Scientist: How should a binder handle a surface where greasy side chains lie among arginines and lysines, so that covering the first means meeting the charge of the second? That is the problem posed by this site on the ribonuclease P protein component from Pyramidobacter.

The target is: MVFPYPASLRLKQGWEYDTLFRTGSRLKGRLVRLLFVKAPDGKTRFAMAVGRKVAKAHLRNRGRRMLKESLRRLHPWMKEGWWFACMLNEQGLRAKADEVYADLGALLKRRGFMKDDWPGAIWYQ

The starting minibinder is: MEEIKKQIEKSIAAAKKEGDKAAGIVAAADQLMLKAEKLEAEFTKENIEELDDALEDLDMAFDLYKGSSKTLIYNVEKLMGMVSEYLKEAFAQ

The predicted pose of the binder on its target:
């Protein structure tokens, strides 16, 4: 069974966005870029974006869906305590969903955000 | 009228959400200003890269805001239409 992406996983309030964009640290992958900060409330939460170079609405919507589906599959394996903003770059928009998942998972694993029992960058339904 | 009250509540919630995401733009723009001033003072590859990073952060904050802005516009336009139709009928009586 695949986990839903509940509203509780989203950043919601202005002070949360202010904290993230004012003090967040960067992590760059081939297809995705992250900002992250230690969560003051101890809960892992997300915001998702697509870069400005993508003008067409259907491509932007596809990119948001790929990020959402990647985070939905990754979040059960993530440690609590961090806020993230995730942006799909132009190259990532051209990639397949499993490639976005793999790049994002590898970034998170490298910095210790993934639980030890994560099966790795294997796309699943 | 009950539907109008519910749409008022939706419109207020959308306005609050839009304001919350605008705070991200303010934060990213403040960081962009800091990096711009640093680069102006010392033109180095590191400072150029820092400004580029700050620009990408602003891009991210702005994309988040644009979604909320569209939601707000939709809900307020719908609300105004609903109230206008109600008043048109009320004045006709």
């Amino acid at each position: 069974m695949v986990f839903p992406y509940p509203a509780s996983l989203r950043l919601k309030q202005g002070w949360e966005y202010d904290t993230l964009f004012r003090t967040g640290s960067r992590l760059k992958g081939r297809l995705v870029r992250l900002l992250f900060v230690k969560a003051p409330d101890g809960k892992t939460r997300f915001a998702m974006a697509v870069g400005r170079k993508v003008a067409k609405a259907h491509l932007r919507n596809r990119g948001r869906r790929m990020l959402k589906e990647s985070l939905r599959r990754l979040h059960p394996w993530m440690k609590e305590g961090w806020w993230f903003a995730c942006m799909l770059n132009e190259q990532g928009l051209r990639a397949k969903a499993d490639e976005v998942y793999a790049d994002l998972g590898a970034l998170l694993k490298r910095r210790g955000f993934m639980k030890d029992d994560w099966p790795g960058a294997i796309w699943y339904q | 009228m009950e539907e109008i009250k519910k749409q008022i509540e939706k419109s207020i919630a959308a306005a609050k959400k839009e304001g919350d995401k605008a705070a991200g733009i303010v934060a990213a723009a403040d960081q962009l200003m800091l990096k711009a001033e640093k680069l102006e003072a010392e033109f180095t590859k590191e400072n150029i890269e820092e400004l580029d990073d700050a620009l990408e952060d602003l891009d991210m904050a702005f994309d988040l805001y644009k979604g909320s802005s569209k939601t707000l516009i939709y809900n307020v336009e719908k609300l105004m239409g609903m109230v206008s139709e109600y008043l048109k009928e009320a004045f006709a009586q």

Colleague: Every structure and effect on binding here is computed rather than measured. At the start, binder helix 2 lays Ala27 against target Asp18, Phe21 and Arg22. Binder helix 3 brings Met60 and Leu64 to the hydrophobic patch around that phenylalanine, while its acidic residues meet the surrounding positive charges. Each mutant is compared with the incumbent, the best design so far.

Scientist: What happens with E56D and D59W in helix 3?

Colleague: The mutant ranks lower. Binder Asp56 keeps the salt bridge to target Arg33 and adds one to Arg52. Binder Trp59 still lies against target Gly51 and Arg52 and finds new backbone hydrogen bonds, but lacks the aspartate's salt bridge to Arg52. Either mutation could be responsible.

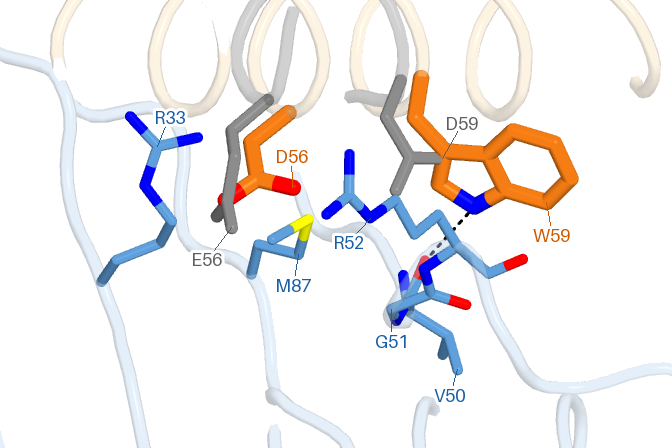
E56D and D59W near target Arg33, Gly51 and Arg52, with old side chains gray, new ones orange and target residues blue. Dashes in these pictures mark polar contacts in a single prediction; only those that persist from model to model count as bonds in the text.

Scientist: And D63G, farther along that helix?

Colleague: It is predicted to be advantageous and becomes the incumbent. The aspartate forms salt bridges with target Arg60 and Arg64 and a hydrogen bond to the Val50 backbone, whereas glycine only grazes Ala49 and Val50. Perhaps those polar contacts don't repay the cost of stripping water from a carboxylate.

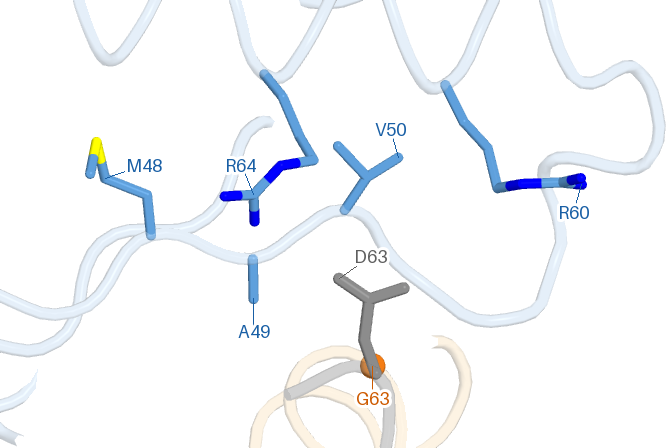
D63G beside target Ala49, Val50, Arg60 and Arg64.

Scientist: How do E56Q and D57E fare together?

Colleague: They are predicted to diminish binding. Neutral Gln56 on the binder still touches target Arg33, and binder Glu57 still pairs with target Arg26, but both positions lose their salt bridges to Arg33. A new one from binder Asp53 apparently doesn't compensate.

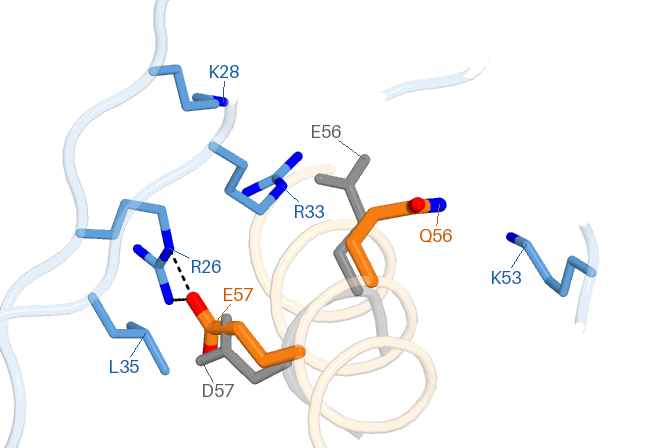
E56Q and D57E with target Arg26, Arg33 and Leu35.

Scientist: What about D30E in helix 2?

Colleague: That mutant ranks far worse. Glutamate retains the salt bridge to target Arg22 but loses the aspartate's close packing against it. Contacts also shift elsewhere, with binder Glu56 trading target Arg33 for Lys53. The extra methylene may disturb how the binder sits, though the local change hardly explains so large a drop.

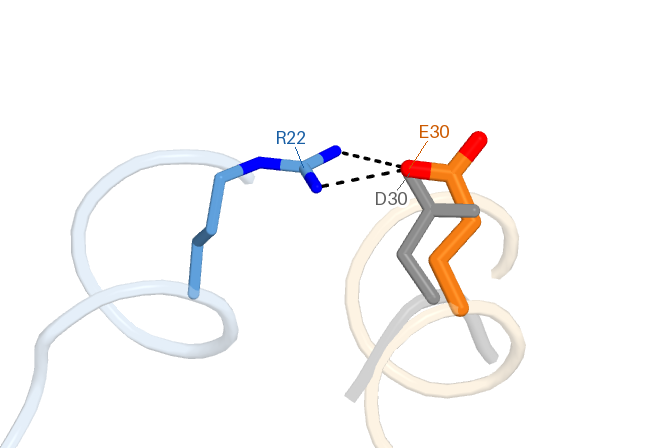
D30E next to target Arg22.

Scientist: What does F62D do in helix 3?

Colleague: It is predicted to be damaging. Phenylalanine only brushes target Arg52, while aspartate gains a salt bridge and a backbone hydrogen bond to it. However, binder Asp20 and Lys21 lose packing on target Gln13, Gly14 and Tyr17. The ring may help support the binder's own shape.

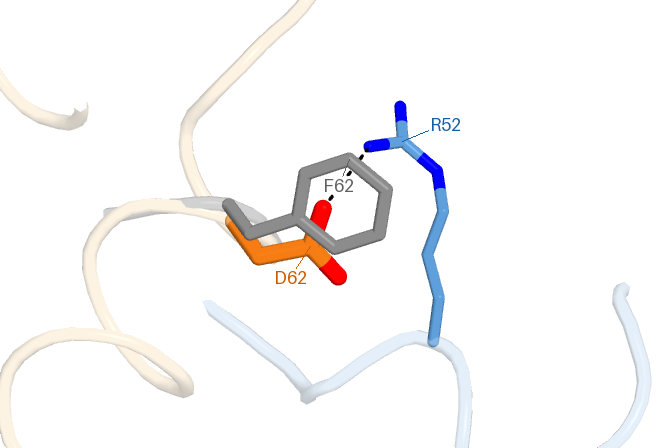
F62D alongside target Arg52.

Scientist: Suppose D20E, in the loop before helix 2, comes with M60E?

Colleague: The pair ranks far lower, and the binder can't be placed reliably. In the incumbent, Asp20 hydrogen-bonds to the backbone of target Gly14, and Met60 nestles among target Phe21, Leu35, Ala85 and Met87. Burying a charge in that patch is a plausible cause, but the loop mutation could contribute.

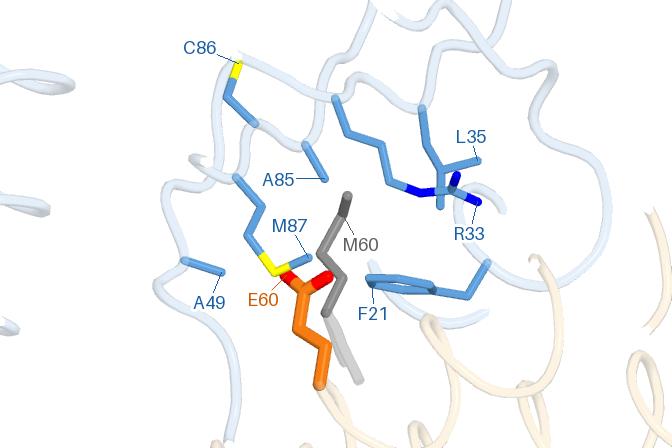
M60E overlaid on the earlier design's pose, among target Phe21, Leu35, Ala85 and Met87.

Scientist: And K21V in that loop, with D57S in helix 3?

Colleague: These are predicted to boost binding, and both carry forward. Valine rests on target Tyr17 as lysine does, without bringing positive charge to a basic protein. Serine replaces the aspartate's salt bridges to target Arg26 and Arg33 with a hydrogen bond to Arg26, and binder Met60 gains contact with target Leu34. The credit can't be divided between them.

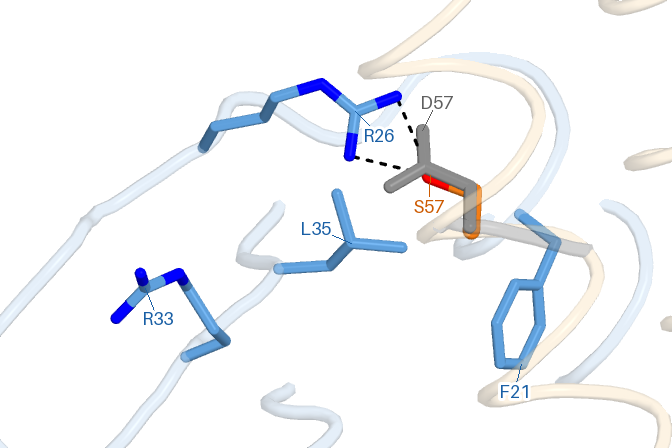
D57S near target Phe21, Arg26, Arg33 and Leu35.

Scientist: How does helix 2 take A27E and D30S?

Colleague: The prediction is strongly damaging, with no dependable arrangement of the complex. The incumbent's Ala27 fits against target Asp18, Phe21 and Arg22, so glutamate could crowd that spot and repel Asp18. Serine also can't reproduce binder Asp30's salt bridge to target Arg22.

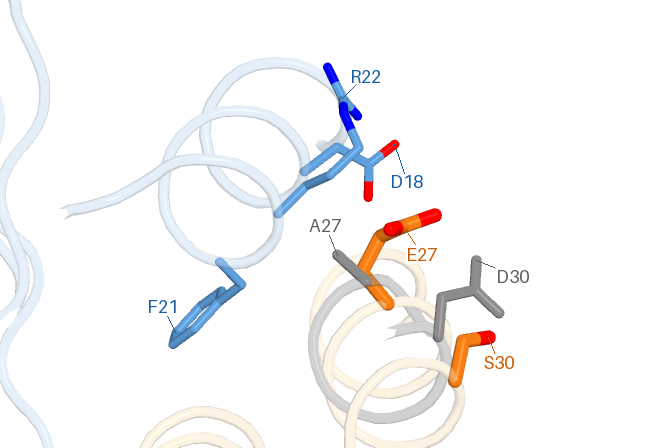
A27E and D30S with target Asp18, Phe21 and Arg22.

Scientist: What of D20E paired with A27Q?

Colleague: This mutant ranks far worse, and its position on the target is uncertain. Glutamine is neutral, so bulk alone might be the trouble where alanine fits beside target Phe21. But lengthening binder Asp20 could also spoil its hydrogen bond to target Gly14.

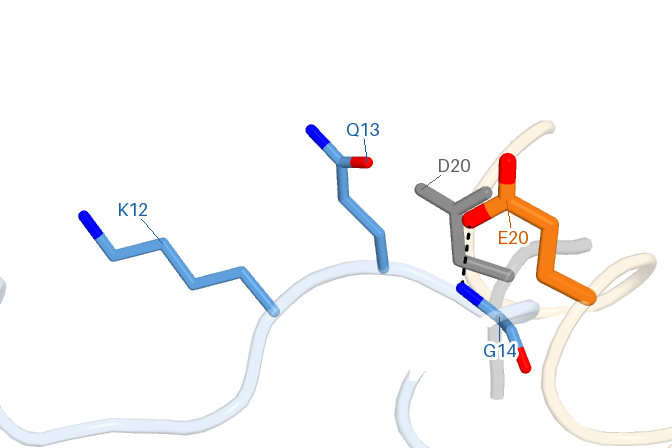
D20E beside target Lys12, Gln13 and Gly14.

Scientist: And two leucines in helix 2, A23L and A28L?

Colleague: They are predicted to diminish binding sharply, and no trustworthy binding geometry emerges. The incumbent's Ala23 and Ala28 touch target Gly14 and Phe21 respectively. A larger side chain at one of these positions may hold the helix away from the target.

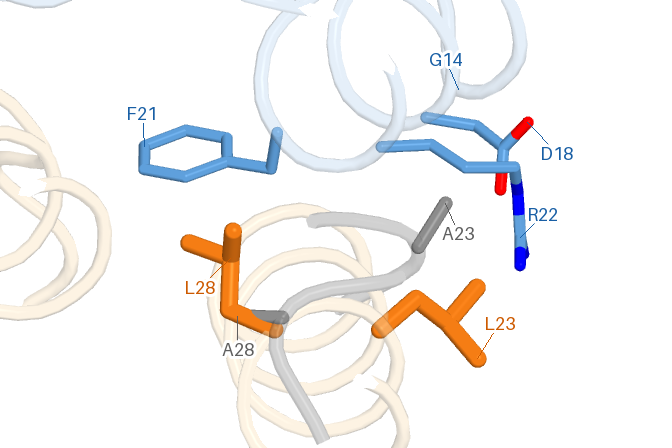
A23L and A28L superimposed on the earlier design's pose, near target Gly14 and Phe21.

Scientist: What comes of G24W in helix 2 with E56I in helix 3?

Colleague: It ranks much lower. Tryptophan covers target Gly14, Tyr17 and Phe21, where glycine makes little contact, but binder Asp20 loses its hydrogen bond to target Gly14. Isoleucine touches target Arg33 without the glutamate's salt bridge. Those polar losses may outweigh the added packing.

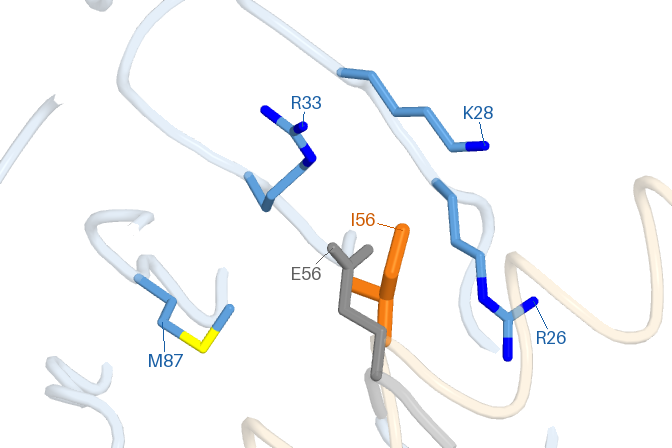
E56I with target Arg26, Lys28, Arg33 and Met87.

Scientist: How about A23L with D59E?

Colleague: That is predicted to be tolerated, without gain, so the incumbent stays. Leucine contacts target Gly14 as alanine does, which suggests A28L is the greater problem in the double leucine mutant. Binder Glu59 loses the aspartate's salt bridge and hydrogen bond to target Arg52, at little apparent cost.

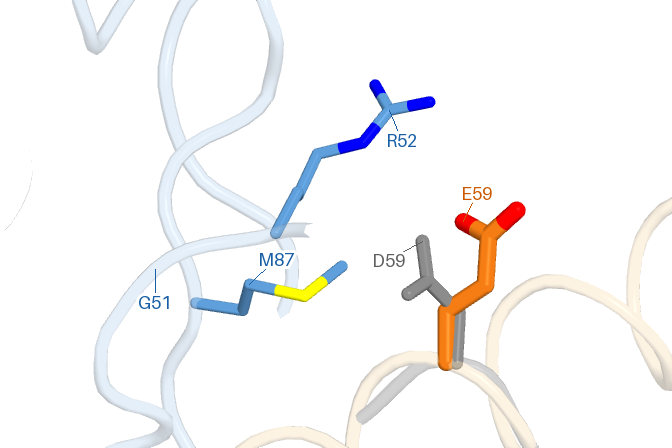
D59E near target Gly51, Arg52 and Met87.

Scientist: And A54Q with D59S, both in helix 3?

Colleague: The mutant ranks about level and isn't kept. Glutamine reaches a hydrogen bond to target Arg26, which alanine scarcely contacts, but binder Asp53 loses its salt bridge there. Serine gives up most contact with target Arg52, again suggesting that binder Asp59 is replaceable.

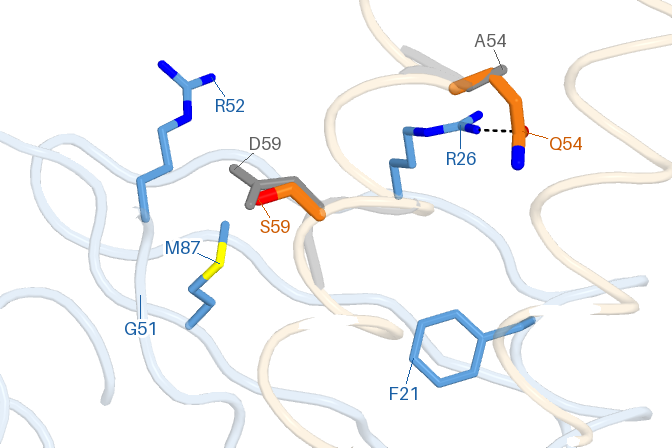
A54Q and D59S with target Arg26, Arg52 and Met87.

Scientist: Where do A27S and A54I land?

Colleague: They rank below the incumbent. Serine keeps alanine's packing on target Phe21 and Arg22 and adds hydrogen bonds to Asp18 and Arg22. Isoleucine, like the alanine it replaces, only skims target Arg26, whose salt bridge with binder Asp53 disappears. That loss, or a hydroxyl in a tight space, could explain the decline.

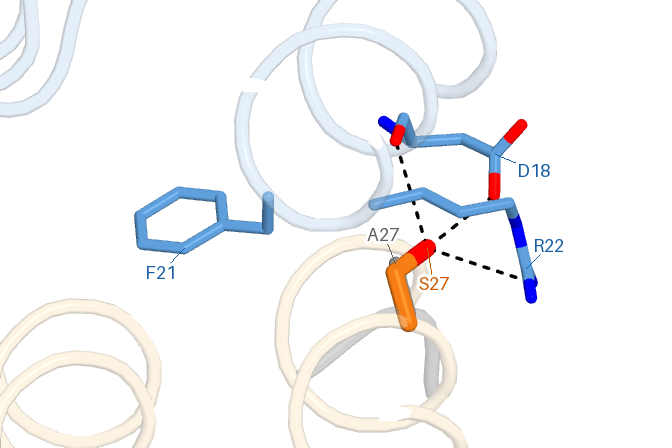
A27S against target Asp18, Phe21 and Arg22.

Scientist: What about V21L and M60K?

Colleague: Predicted binding falls steeply, leaving no reliable placement. The incumbent's Val21 touches target Tyr17, and its Met60 lies against target Phe21, Arg33, Leu34 and Met87. Mutants with either charge at binder position 60 fare very poorly, which suggests a need for hydrophobicity, although each carries a second mutation.

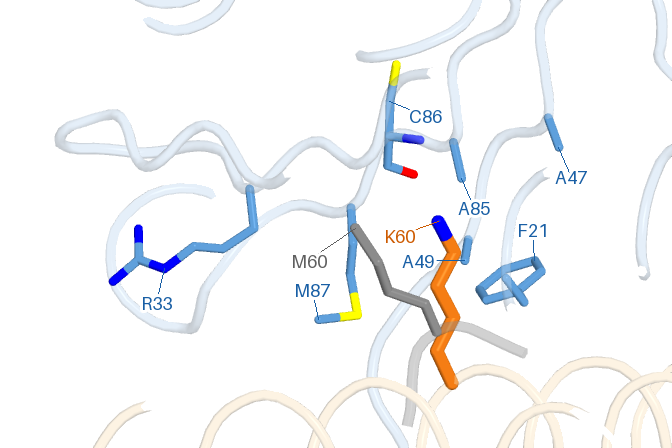
M60K overlaid on the earlier design's pose, among target Phe21, Arg33 and Met87.

Scientist: How do A23S and G24H do in helix 2?

Colleague: This mutant ranks higher and takes over as incumbent. Histidine settles against target Tyr17 and Phe21, which glycine hardly reaches, while serine touches target Gly14 more lightly than alanine. Elsewhere, binder Met80 gains contact with target Lys53 and binder Asp20 loses packing. The aromatic contact may help, but its effect isn't isolated.

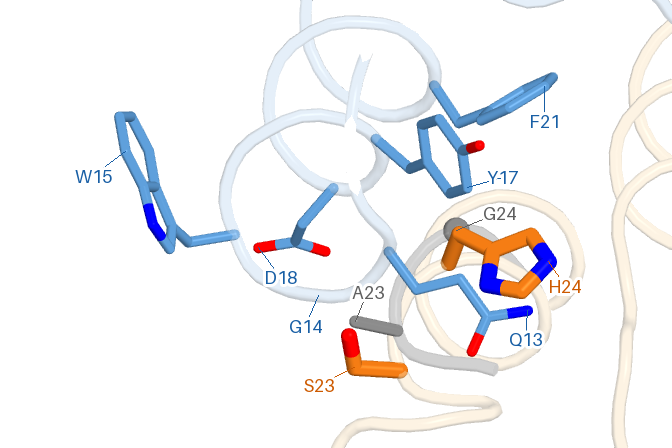
A23S and G24H near target Gly14, Tyr17 and Phe21.

Scientist: And H24G together with E77M in helix 4?

Colleague: The combination is predicted to be advantageous, and both are kept. Restoring glycine gives up the histidine's packing, while binder Ser23 now rests on target Gly14. Methionine just reaches target Arg52, where glutamate has no consistent target contact. These small changes don't readily explain the gain, but histidine is evidently dispensable.

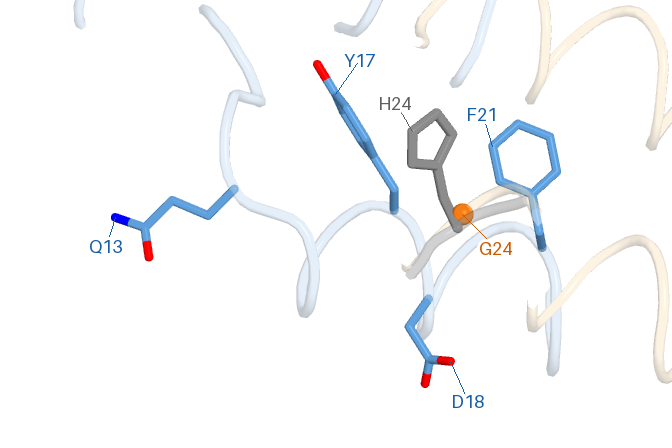
H24G with target Tyr17, Asp18 and Phe21.

Scientist: What does Q31W do in helix 2?

Colleague: It ranks worse. Glutamine lies against target Arg22, whereas tryptophan finds no lasting contact with the target. The rigid ring probably can't follow that arginine as the flexible side chain does.

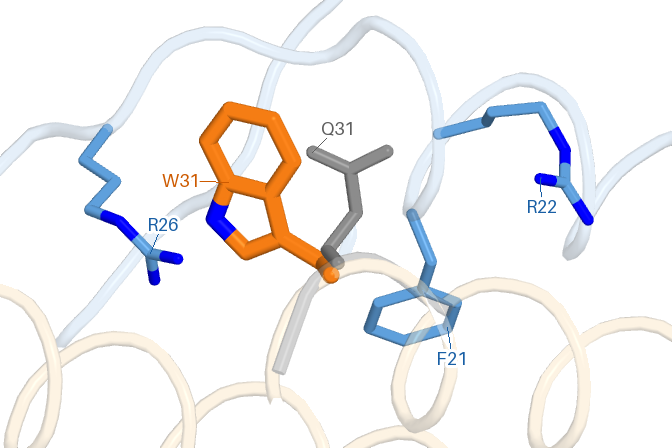
Q31W with target Phe21, Arg22 and Arg26.

Scientist: Which design comes out best overall?

Colleague: The one carrying K21V, A23S, D57S, D63G and E77M. It ranks far better than the start, and its interface is predicted with confidence.

Its sequence is: MEEIKKQIEKSIAAAKKEGDVASGIVAAADQLMLKAEKLEAEFTKENIEELDDALESLDMAFGLYKGSSKTLIYNVMKLMGMVSEYLKEAFAQ

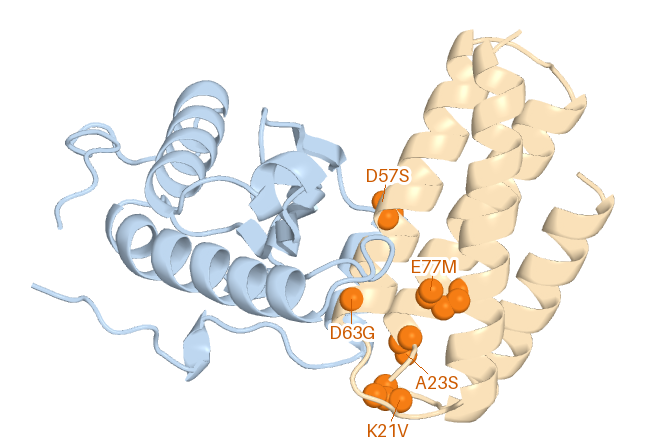
The whole final complex, with the target pale blue, the binder pale orange and side chains that differ from the start as orange spheres.

Scientist: So what does this target want from a binder?

Colleague: The predictions favor a hydrophobic center, with binder Met60 and Leu64 covering the patch around target Phe21, Ala49 and Met87, and small alanines at binder positions 27, 28 and 61 fitting against that phenylalanine. Around it they favor well-placed acids: binder Asp20 at the backbone of target Gly14, Asp30 at target Arg22, and Asp53 and Glu56 among target Arg26, Lys28 and Arg33. Binder Gln31 and Phe62 are worth keeping, while position 59 seems more forgiving.

A basic target doesn't reward every salt bridge, though. Glycine is preferred to aspartate at binder position 63, and Ser57 appears in a favorable pair, as do Val21, Ser23 and Met77. The predictions argue against lengthening binder Asp30. With less certainty, because those mutations come in pairs, they also disfavor charge at 60, larger side chains at 27 and 28, and replacing Asp20 or Glu56.